The starting design is a 73-residue helical minibinder set against a DUF4176 domain-containing protein from Latilactobacillus fuchuensis.

Target sequence: MEQVAFLPLGSIIILRGTVKKLSIAQRGVQLPSEDDGAPRYFDYGAILYPEGLVEDQLVYFNHEQILKVIFEGYRDEDDALIVGELNRILKTLDEDGAPDPFASLREE

Starting binder sequence: DKLKYRLLYIYSFIRLEPYRKNPDYFEPYEIFEEAANEFYDAVQNDEDYKEAKRALLRSYDYLMAVVREKRAQ

Structure prediction before any mutation:
Amino acid sequence: MEQVAFLPLGSIIILRGTVKKLSIAQRGVQLPSEDDGAPRYFDYGAILYPEGLVEDQLVYFNHEQILKVIFEGYRDEDDALIVGELNRILKTLDEDGAPDPFASLREE
Amino acid sequence: DKLKYRLLYIYSFIRLEPYRKNPDYFEPYEIFEEAANEFYDAVQNDEDYKEAKRALLRSYDYLMAVVREKRAQ
């Protein structure tokens, strides 16, 4: 999997096939699988803009599904650190083809 | 960096969520959970966490080995 140019939390975007604005609330999301042990992975979880979080429901999608970035959220050194670690986790796959959450710890 | 270790801690539990309520994995999941909490506490308290890290990695690998063994059956 290629590295993801993760948008910052709070970025406002529009997905392909819709006109609804969403605000990025989560990055590197893993959801429980219905069948097997490997979780379902999404680059982003987002809430409706401007409605906010409604009934604890987020919209999940991957970076390539973004049609337009309306507003890029706040970036700083902490954001860069998290983006780096997200990409290290996603790049290092285990025997099941799922991310190894401890890849960077193994290298220390 | 405590922020990095907080991310790894959170992601490990997300990765293992499918196994949390499955009785086949209660014992190895509990071992992992205890090791993860000990590791995280050591990091947060600025303690030497080298041994806690080893225990964490061993417990994660053990749980995943149990999972993969069950799937092979």

All structures and binding effects here are model predictions, and experiments might show otherwise.

On binder helix 1, Leu3, Leu7, Leu8 and Tyr11 lie along the target helix bearing Ile82, Glu85, Leu86 and Ile89. Side chains from all three binder helices surround target Phe102 and Leu105. Binder Arg15, Arg68 and Arg71 form salt bridges with an acidic target loop made of Asp94, Glu95 and Asp96. Each variant is compared with the current lead, initially this design.

## Variant 1: position 15

Binder Arg15 to Tyr ranks lower than the starting design. The arginine pairs with target Asp94 and Asp96, which a neutral ring cannot do. Lost charge pairing is a plausible cause, although the variant cannot be placed reliably on the target.

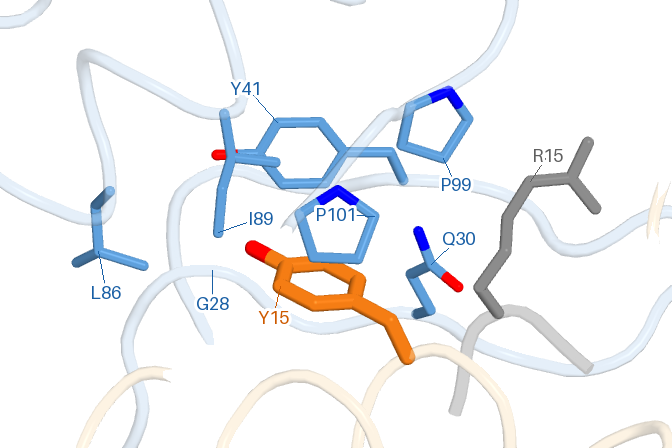
Arg15 to Tyr, with the old side chain gray, the new one orange and target residues, including Gln30, Tyr41 and Pro101, blue. Dashes in these pictures mark polar contacts in a single prediction; the text goes by what most predictions agree on, which may be fewer bonds.

## Variant 2: positions 3, 4 and 56

With binder Leu3 to Lys, Lys4 to Phe and Leu56 to Thr, predicted affinity falls. Originally, Leu3 rests against target Leu81 and Ile82, Lys4 pairs with target Glu108, and Leu56 touches target Phe102. The new arrangement is uncertain, but more polar replacements for the leucines may weaken hydrophobic packing.

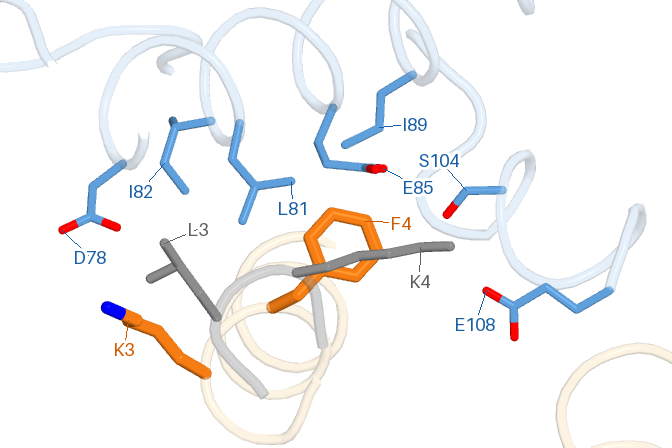
Lys4 to Phe and Leu3 to Lys, with target Leu81, Ile82, Glu85 and Glu108.

## Variant 3: positions 11, 18 and 49

Binder Tyr11 to Phe, Pro18 to Arg and Tyr49 to Ala together come out behind in the prediction. Tyr11 hydrogen-bonds to the backbone of target Arg27 and Gly28, whereas the other two only graze the target. Losing its hydroxyl may matter, but no dependable structure confirms this.

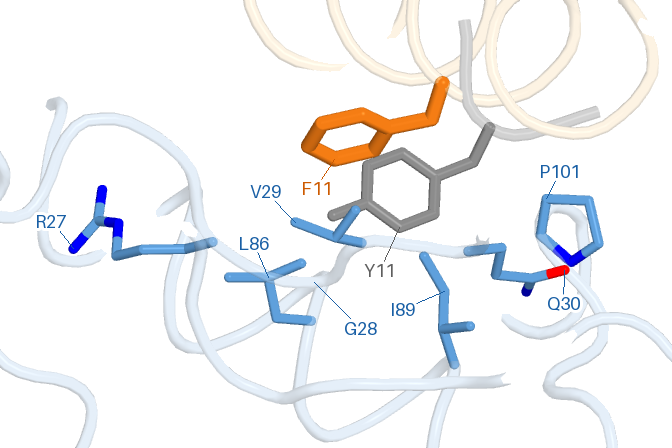
Tyr11 to Phe, with target Arg27, Gly28, Gln30 and Leu86.

## Variant 4: position 5

Binder Tyr5 to Phe is predicted to be deleterious. The tyrosine lies against target Leu105 and hydrogen-bonds to target Glu108. Since only the hydroxyl is removed, that bond probably contributes, though the phenylalanine's contacts are unresolved.

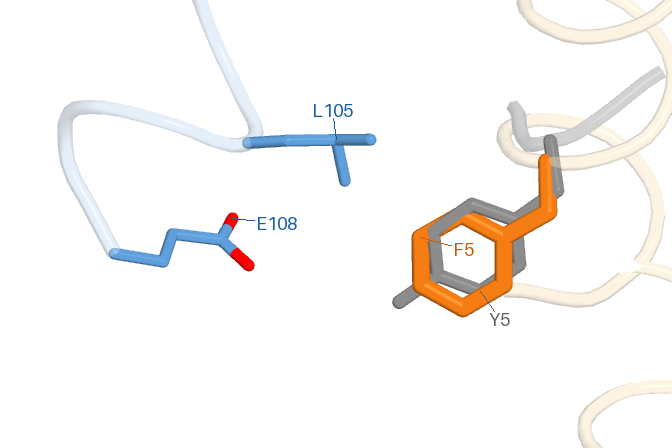
Tyr5 to Phe, with target Leu105 and Glu108.

## Variant 5: positions 1, 18 and 49

Combining binder Asp1 to Ser, Pro18 to Lys and Tyr49 to Phe makes predicted affinity fall sharply. The original residues only brush target Leu81, Gly37 and Glu108, respectively, and the variant has no reliable placement. These contacts do not explain so large a loss.

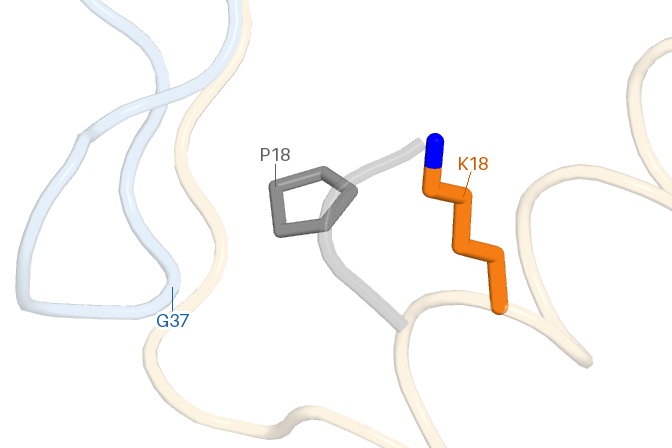
Pro18 to Lys, laid onto the earlier design's pose, with target Gly37.

## Variant 6: positions 4, 8 and 71

The binder carrying Lys4 to Ser, Leu8 to Ile and Arg71 to Val ranks lower. It gives up salt bridges to target Glu108 and Asp96 and reshapes a side chain touching target Ile89 and Phe102. Isoleucine and valine also suit helices less well than the residues they replace, but without a trustworthy structure the cause stays open.

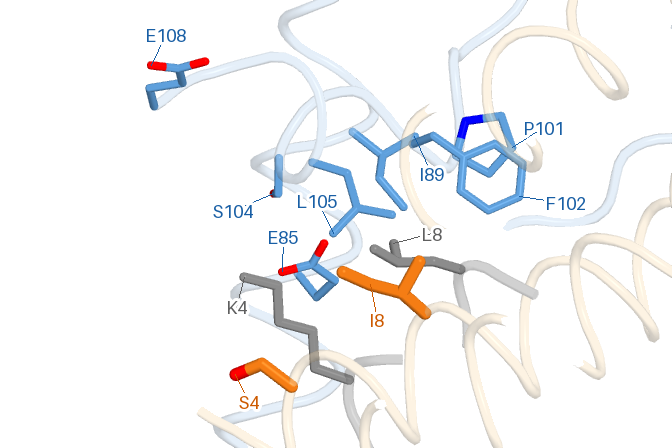
Leu8 to Ile and Lys4 to Ser, with target Glu85, Ile89, Phe102 and Glu108.

## Variant 7: position 8

Binder Leu8 to Gln comes out far ahead in the prediction and becomes the current lead. Leucine offers only nonpolar contact with target Ile89 and Phe102. Glutamine still touches Phe102 and adds hydrogen bonds to target Glu85 and Ser104. Its amide can both donate and accept such bonds, and satisfying these polar groups apparently outweighs some packing lost elsewhere on binder helix 1.

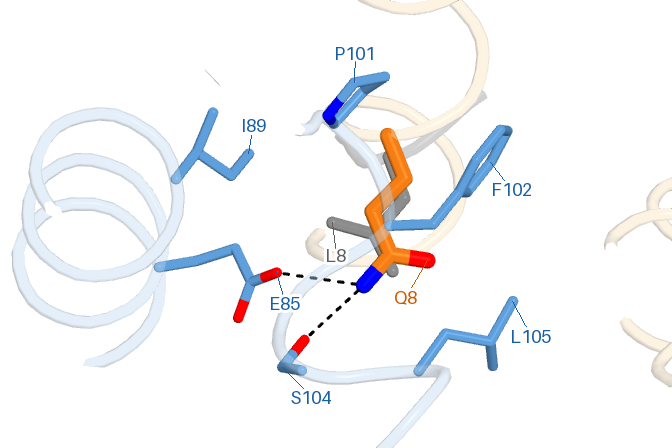
Leu8 to Gln, with target Glu85, Phe102 and Ser104.

## Variant 8: position 68

On changing binder Arg68 to Lys, the modelled interface deteriorates markedly. Arginine engages target Asp94, Glu95 and Asp96, while lysine reaches only Glu95. Binder Leu7 and Tyr11 also lose contact with target Ile89. The charge is unchanged, suggesting that arginine's broad guanidinium group is what spans the acidic loop.

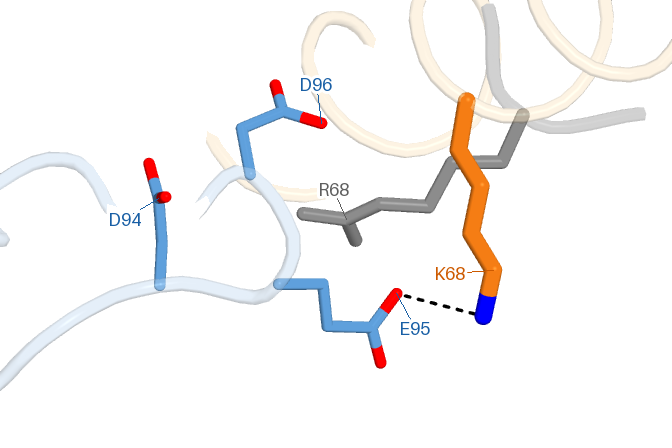
Arg68 to Lys, with target Asp94, Glu95 and Asp96.

## Variant 9: position 15

Binder Arg15 to Met ranks far lower. Uncharged methionine cannot keep the salt bridges to target Asp94 and Asp96, and no clear binding geometry emerges. In this background, nothing appears to compensate for their loss.

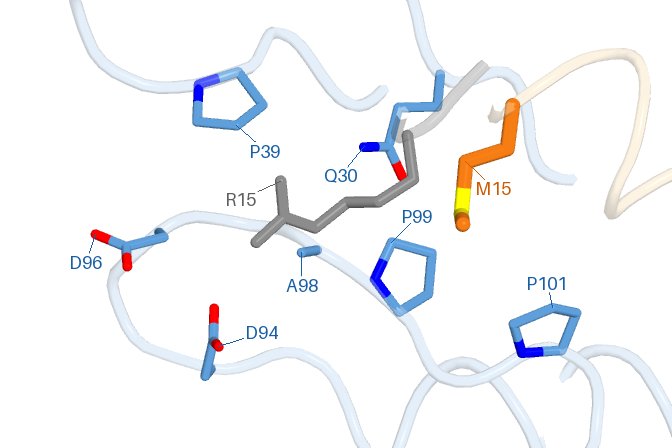
Arg15 to Met, with target Pro39, Asp94, Asp96 and Pro101.

## Variant 10: positions 7, 53 and 60

Together, binder Leu7 to Tyr, Lys53 to Ile and Tyr60 to His are predicted to be strongly deleterious. In the current lead, Leu7 meets target Leu86 and Ile89, Lys53 hydrogen-bonds to the target Glu108 backbone, and Tyr60 covers target Pro101 and Phe102. Separate patches change at once and the new contacts are uncertain, so no single substitution can be blamed.

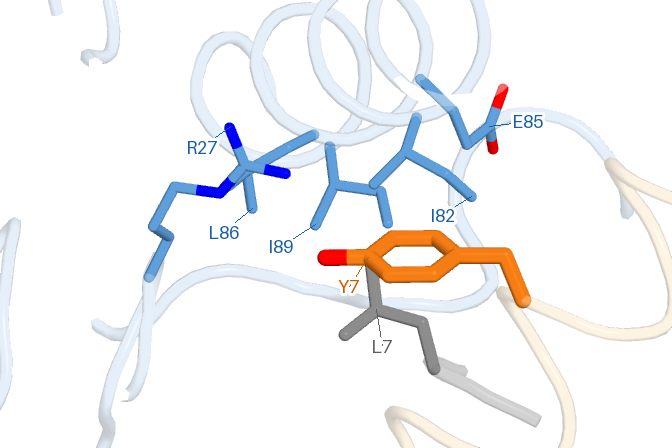
Leu7 to Tyr, with target Ile82, Glu85, Leu86 and Ile89.

## Variant 11: positions 10, 14 and 15

With binder Ile10 to Arg, Ile14 to Gln and Arg15 to Met, predicted affinity rises, and all three are carried forward. Ile10 has no lasting contact, whereas Arg10 hydrogen-bonds to the backbone of target Arg27 and Gly28. Binder Tyr11 releases those partners and gains a backbone hydrogen bond with target Gln30. Binder Gln14 keeps isoleucine's contact with Gln30 and also bonds to its backbone.

Binder Met15 rests on target Pro101, without the former salt bridges. Because this substitution fares badly alone, the new bonds from positions 10 and 14 plausibly offset its cost.

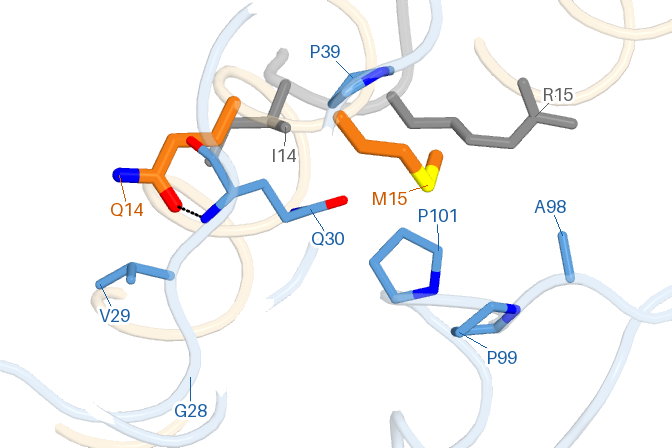
Arg15 to Met and Ile14 to Gln, with target Gln30, Pro39 and Pro101.

## Variant 12: positions 4, 15 and 60

Binder Lys4 to Glu, Met15 to Phe and Tyr60 to Gln come out far behind in the prediction. Glu4 loses lysine's contacts with target Glu85 and Glu108, perhaps through repulsion. Phe15 reaches target Leu86, Ile89 and Leu90, the surface binder Tyr11 occupies in the current lead, and Gln60 adds a hydrogen bond to target Asp100. The binder shifts and its Tyr5 loses the bond to target Glu108, so the new contacts may come at the expense of overall fit.

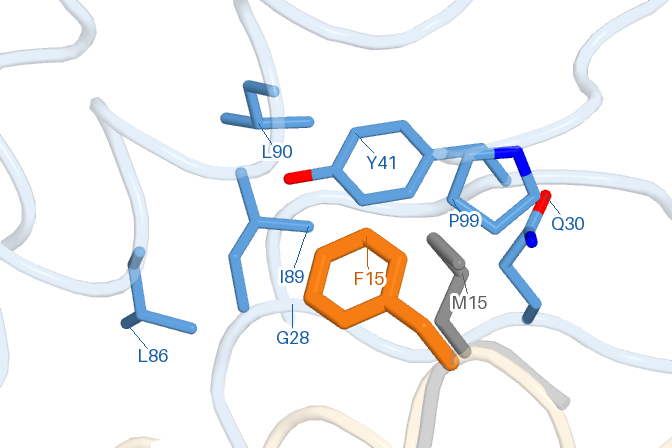
Met15 to Phe, with the old binder laid onto the new pose and target Tyr41, Leu86, Ile89 and Leu90.

## Variant 13: positions 11, 53 and 56

After binder Tyr11 to Trp, Lys53 to Arg and Leu56 to Val, the design ranks lower. Trp11 retains tyrosine's partners and adds target Tyr41 and Pro101, Arg53 bonds to the target Glu108 backbone, and Val56 still touches target Phe102. Contact is more extensive, which leaves the decline unexplained.

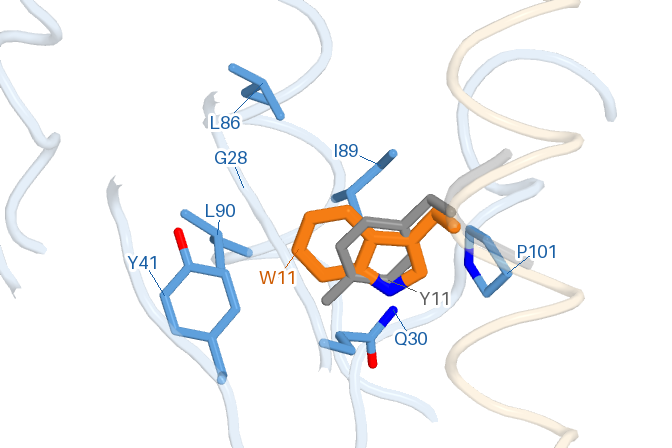
Tyr11 to Trp, with target Gln30, Tyr41, Ile89 and Pro101.

## Variant 14: positions 39, 60 and 61

Binder Phe39 to Met, Tyr60 to Lys and Asp61 to Arg make predicted affinity fall steeply. Aromatic rings are removed from target Leu105, Pro101 and Phe102, and the salt-bridge partner of target Arg106 becomes a like charge. Either effect could contribute, though the variant's placement is unresolved.

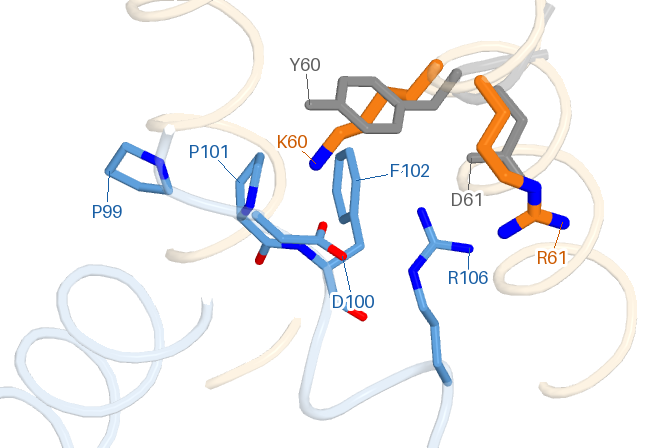
Tyr60 to Lys and Asp61 to Arg, laid onto the earlier design's pose, with target Pro101, Phe102 and Arg106.

## Variant 15: positions 8, 10 and 15

With binder Gln8 to Leu, Arg10 to Leu and Met15 to Tyr, the modelled interface deteriorates severely. Leu8 keeps its packing but cannot hydrogen-bond to target Glu85 and Ser104, and Leu10 loses hold of the target backbone. Tyr15 exchanges target Pro101 for Gln30, Pro39 and Pro99. The lost hydrogen bonds probably contribute, consistent with the isolated effect of glutamine at position 8.

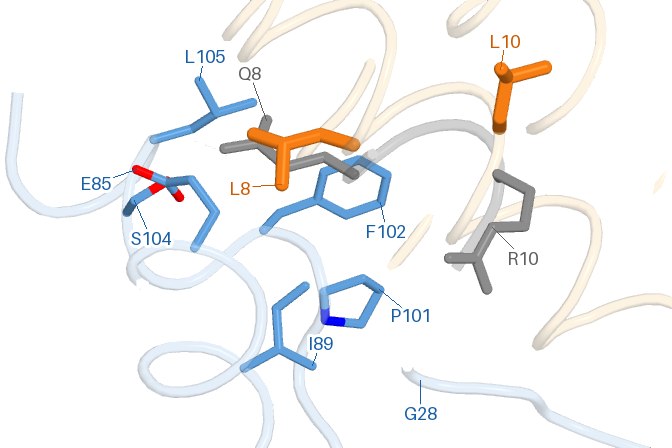
Gln8 to Leu and Arg10 to Leu, with target Gly28, Glu85, Phe102 and Ser104.

## Variant 16: positions 4, 9 and 63

Binder Lys4 to Val, Tyr9 to Leu and Leu63 to His are jointly predicted to be beneficial and enter the current lead. Val4 stays against target Glu85 but forgoes the salt bridge to target Glu108. Leu9 reaches target Phe102, where tyrosine makes no steady contact, and position 63 remains off the interface. Fuller burial of Phe102 may explain the gain, though no substitution is tested alone.

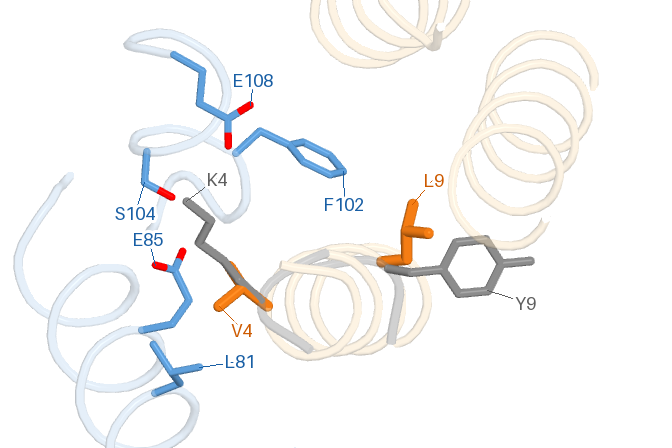
Lys4 to Val and Tyr9 to Leu, with target Glu85, Phe102 and Glu108.

## Variant 17: positions 7, 12 and 14

The combination of binder Leu7 to Tyr, Ser12 to Tyr and Gln14 to Leu ranks far lower. Leu7 fits against target Ile82 and Leu86, and Ser12 against target Pro101 and Phe102, so bulky rings may crowd both sites. Leu14 also lacks an amide for bonding to target Gln30. With no reliable structure, these explanations are tentative.

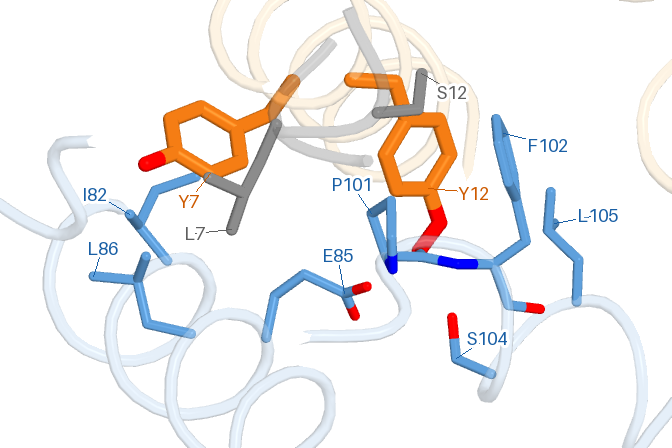
Leu7 to Tyr and Ser12 to Tyr, with target Ile82, Leu86, Pro101 and Phe102.

## The final design and the target's preferences

Variant 16 is the best design overall and ranks far higher than the start. It carries Lys4 to Val, Leu8 to Gln, Tyr9 to Leu, Ile10 to Arg, Ile14 to Gln, Arg15 to Met and Leu63 to His.

Final binder sequence: DKLVYRLQLRYSFQMLEPYRKNPDYFEPYEIFEEAANEFYDAVQNDEDYKEAKRALLRSYDYHMAVVREKRAQ

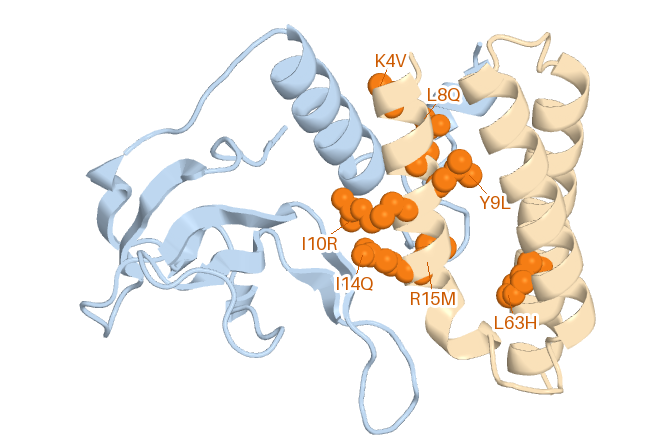
The final complex, with the target pale blue, the binder pale orange and side chains that differ from the start as orange spheres.

The predictions favor hydrophobic packing bordered by well-placed polar groups. Single substitutions give the clearest support to binder Gln8, linking target Glu85 and Ser104; binder Arg68, spanning the acidic loop; and binder Tyr5, bonding to target Glu108. Combined substitutions support binder Arg10 and Gln14 as partners for the target backbone from Arg27 to Gln30.

With less direct evidence, they favor nonpolar or aromatic side chains at binder positions 9, 39, 56 and 60 around target Phe102 and Leu105. They likewise favor keeping binder Leu7, Tyr11 and the small Ser12, with Asp61 opposite target Arg106. A salt bridge from binder position 4 appears dispensable.

On the binder, the predictions disfavor lysine at 68, leucine at 8, and removing Arg15 without compensating contacts nearby. Every variant that introduces a larger ring at 7, 11, 12 or 15 also falls behind, mostly alongside other changes, so extra bulk and extra contact alone are poor guides to predicted affinity.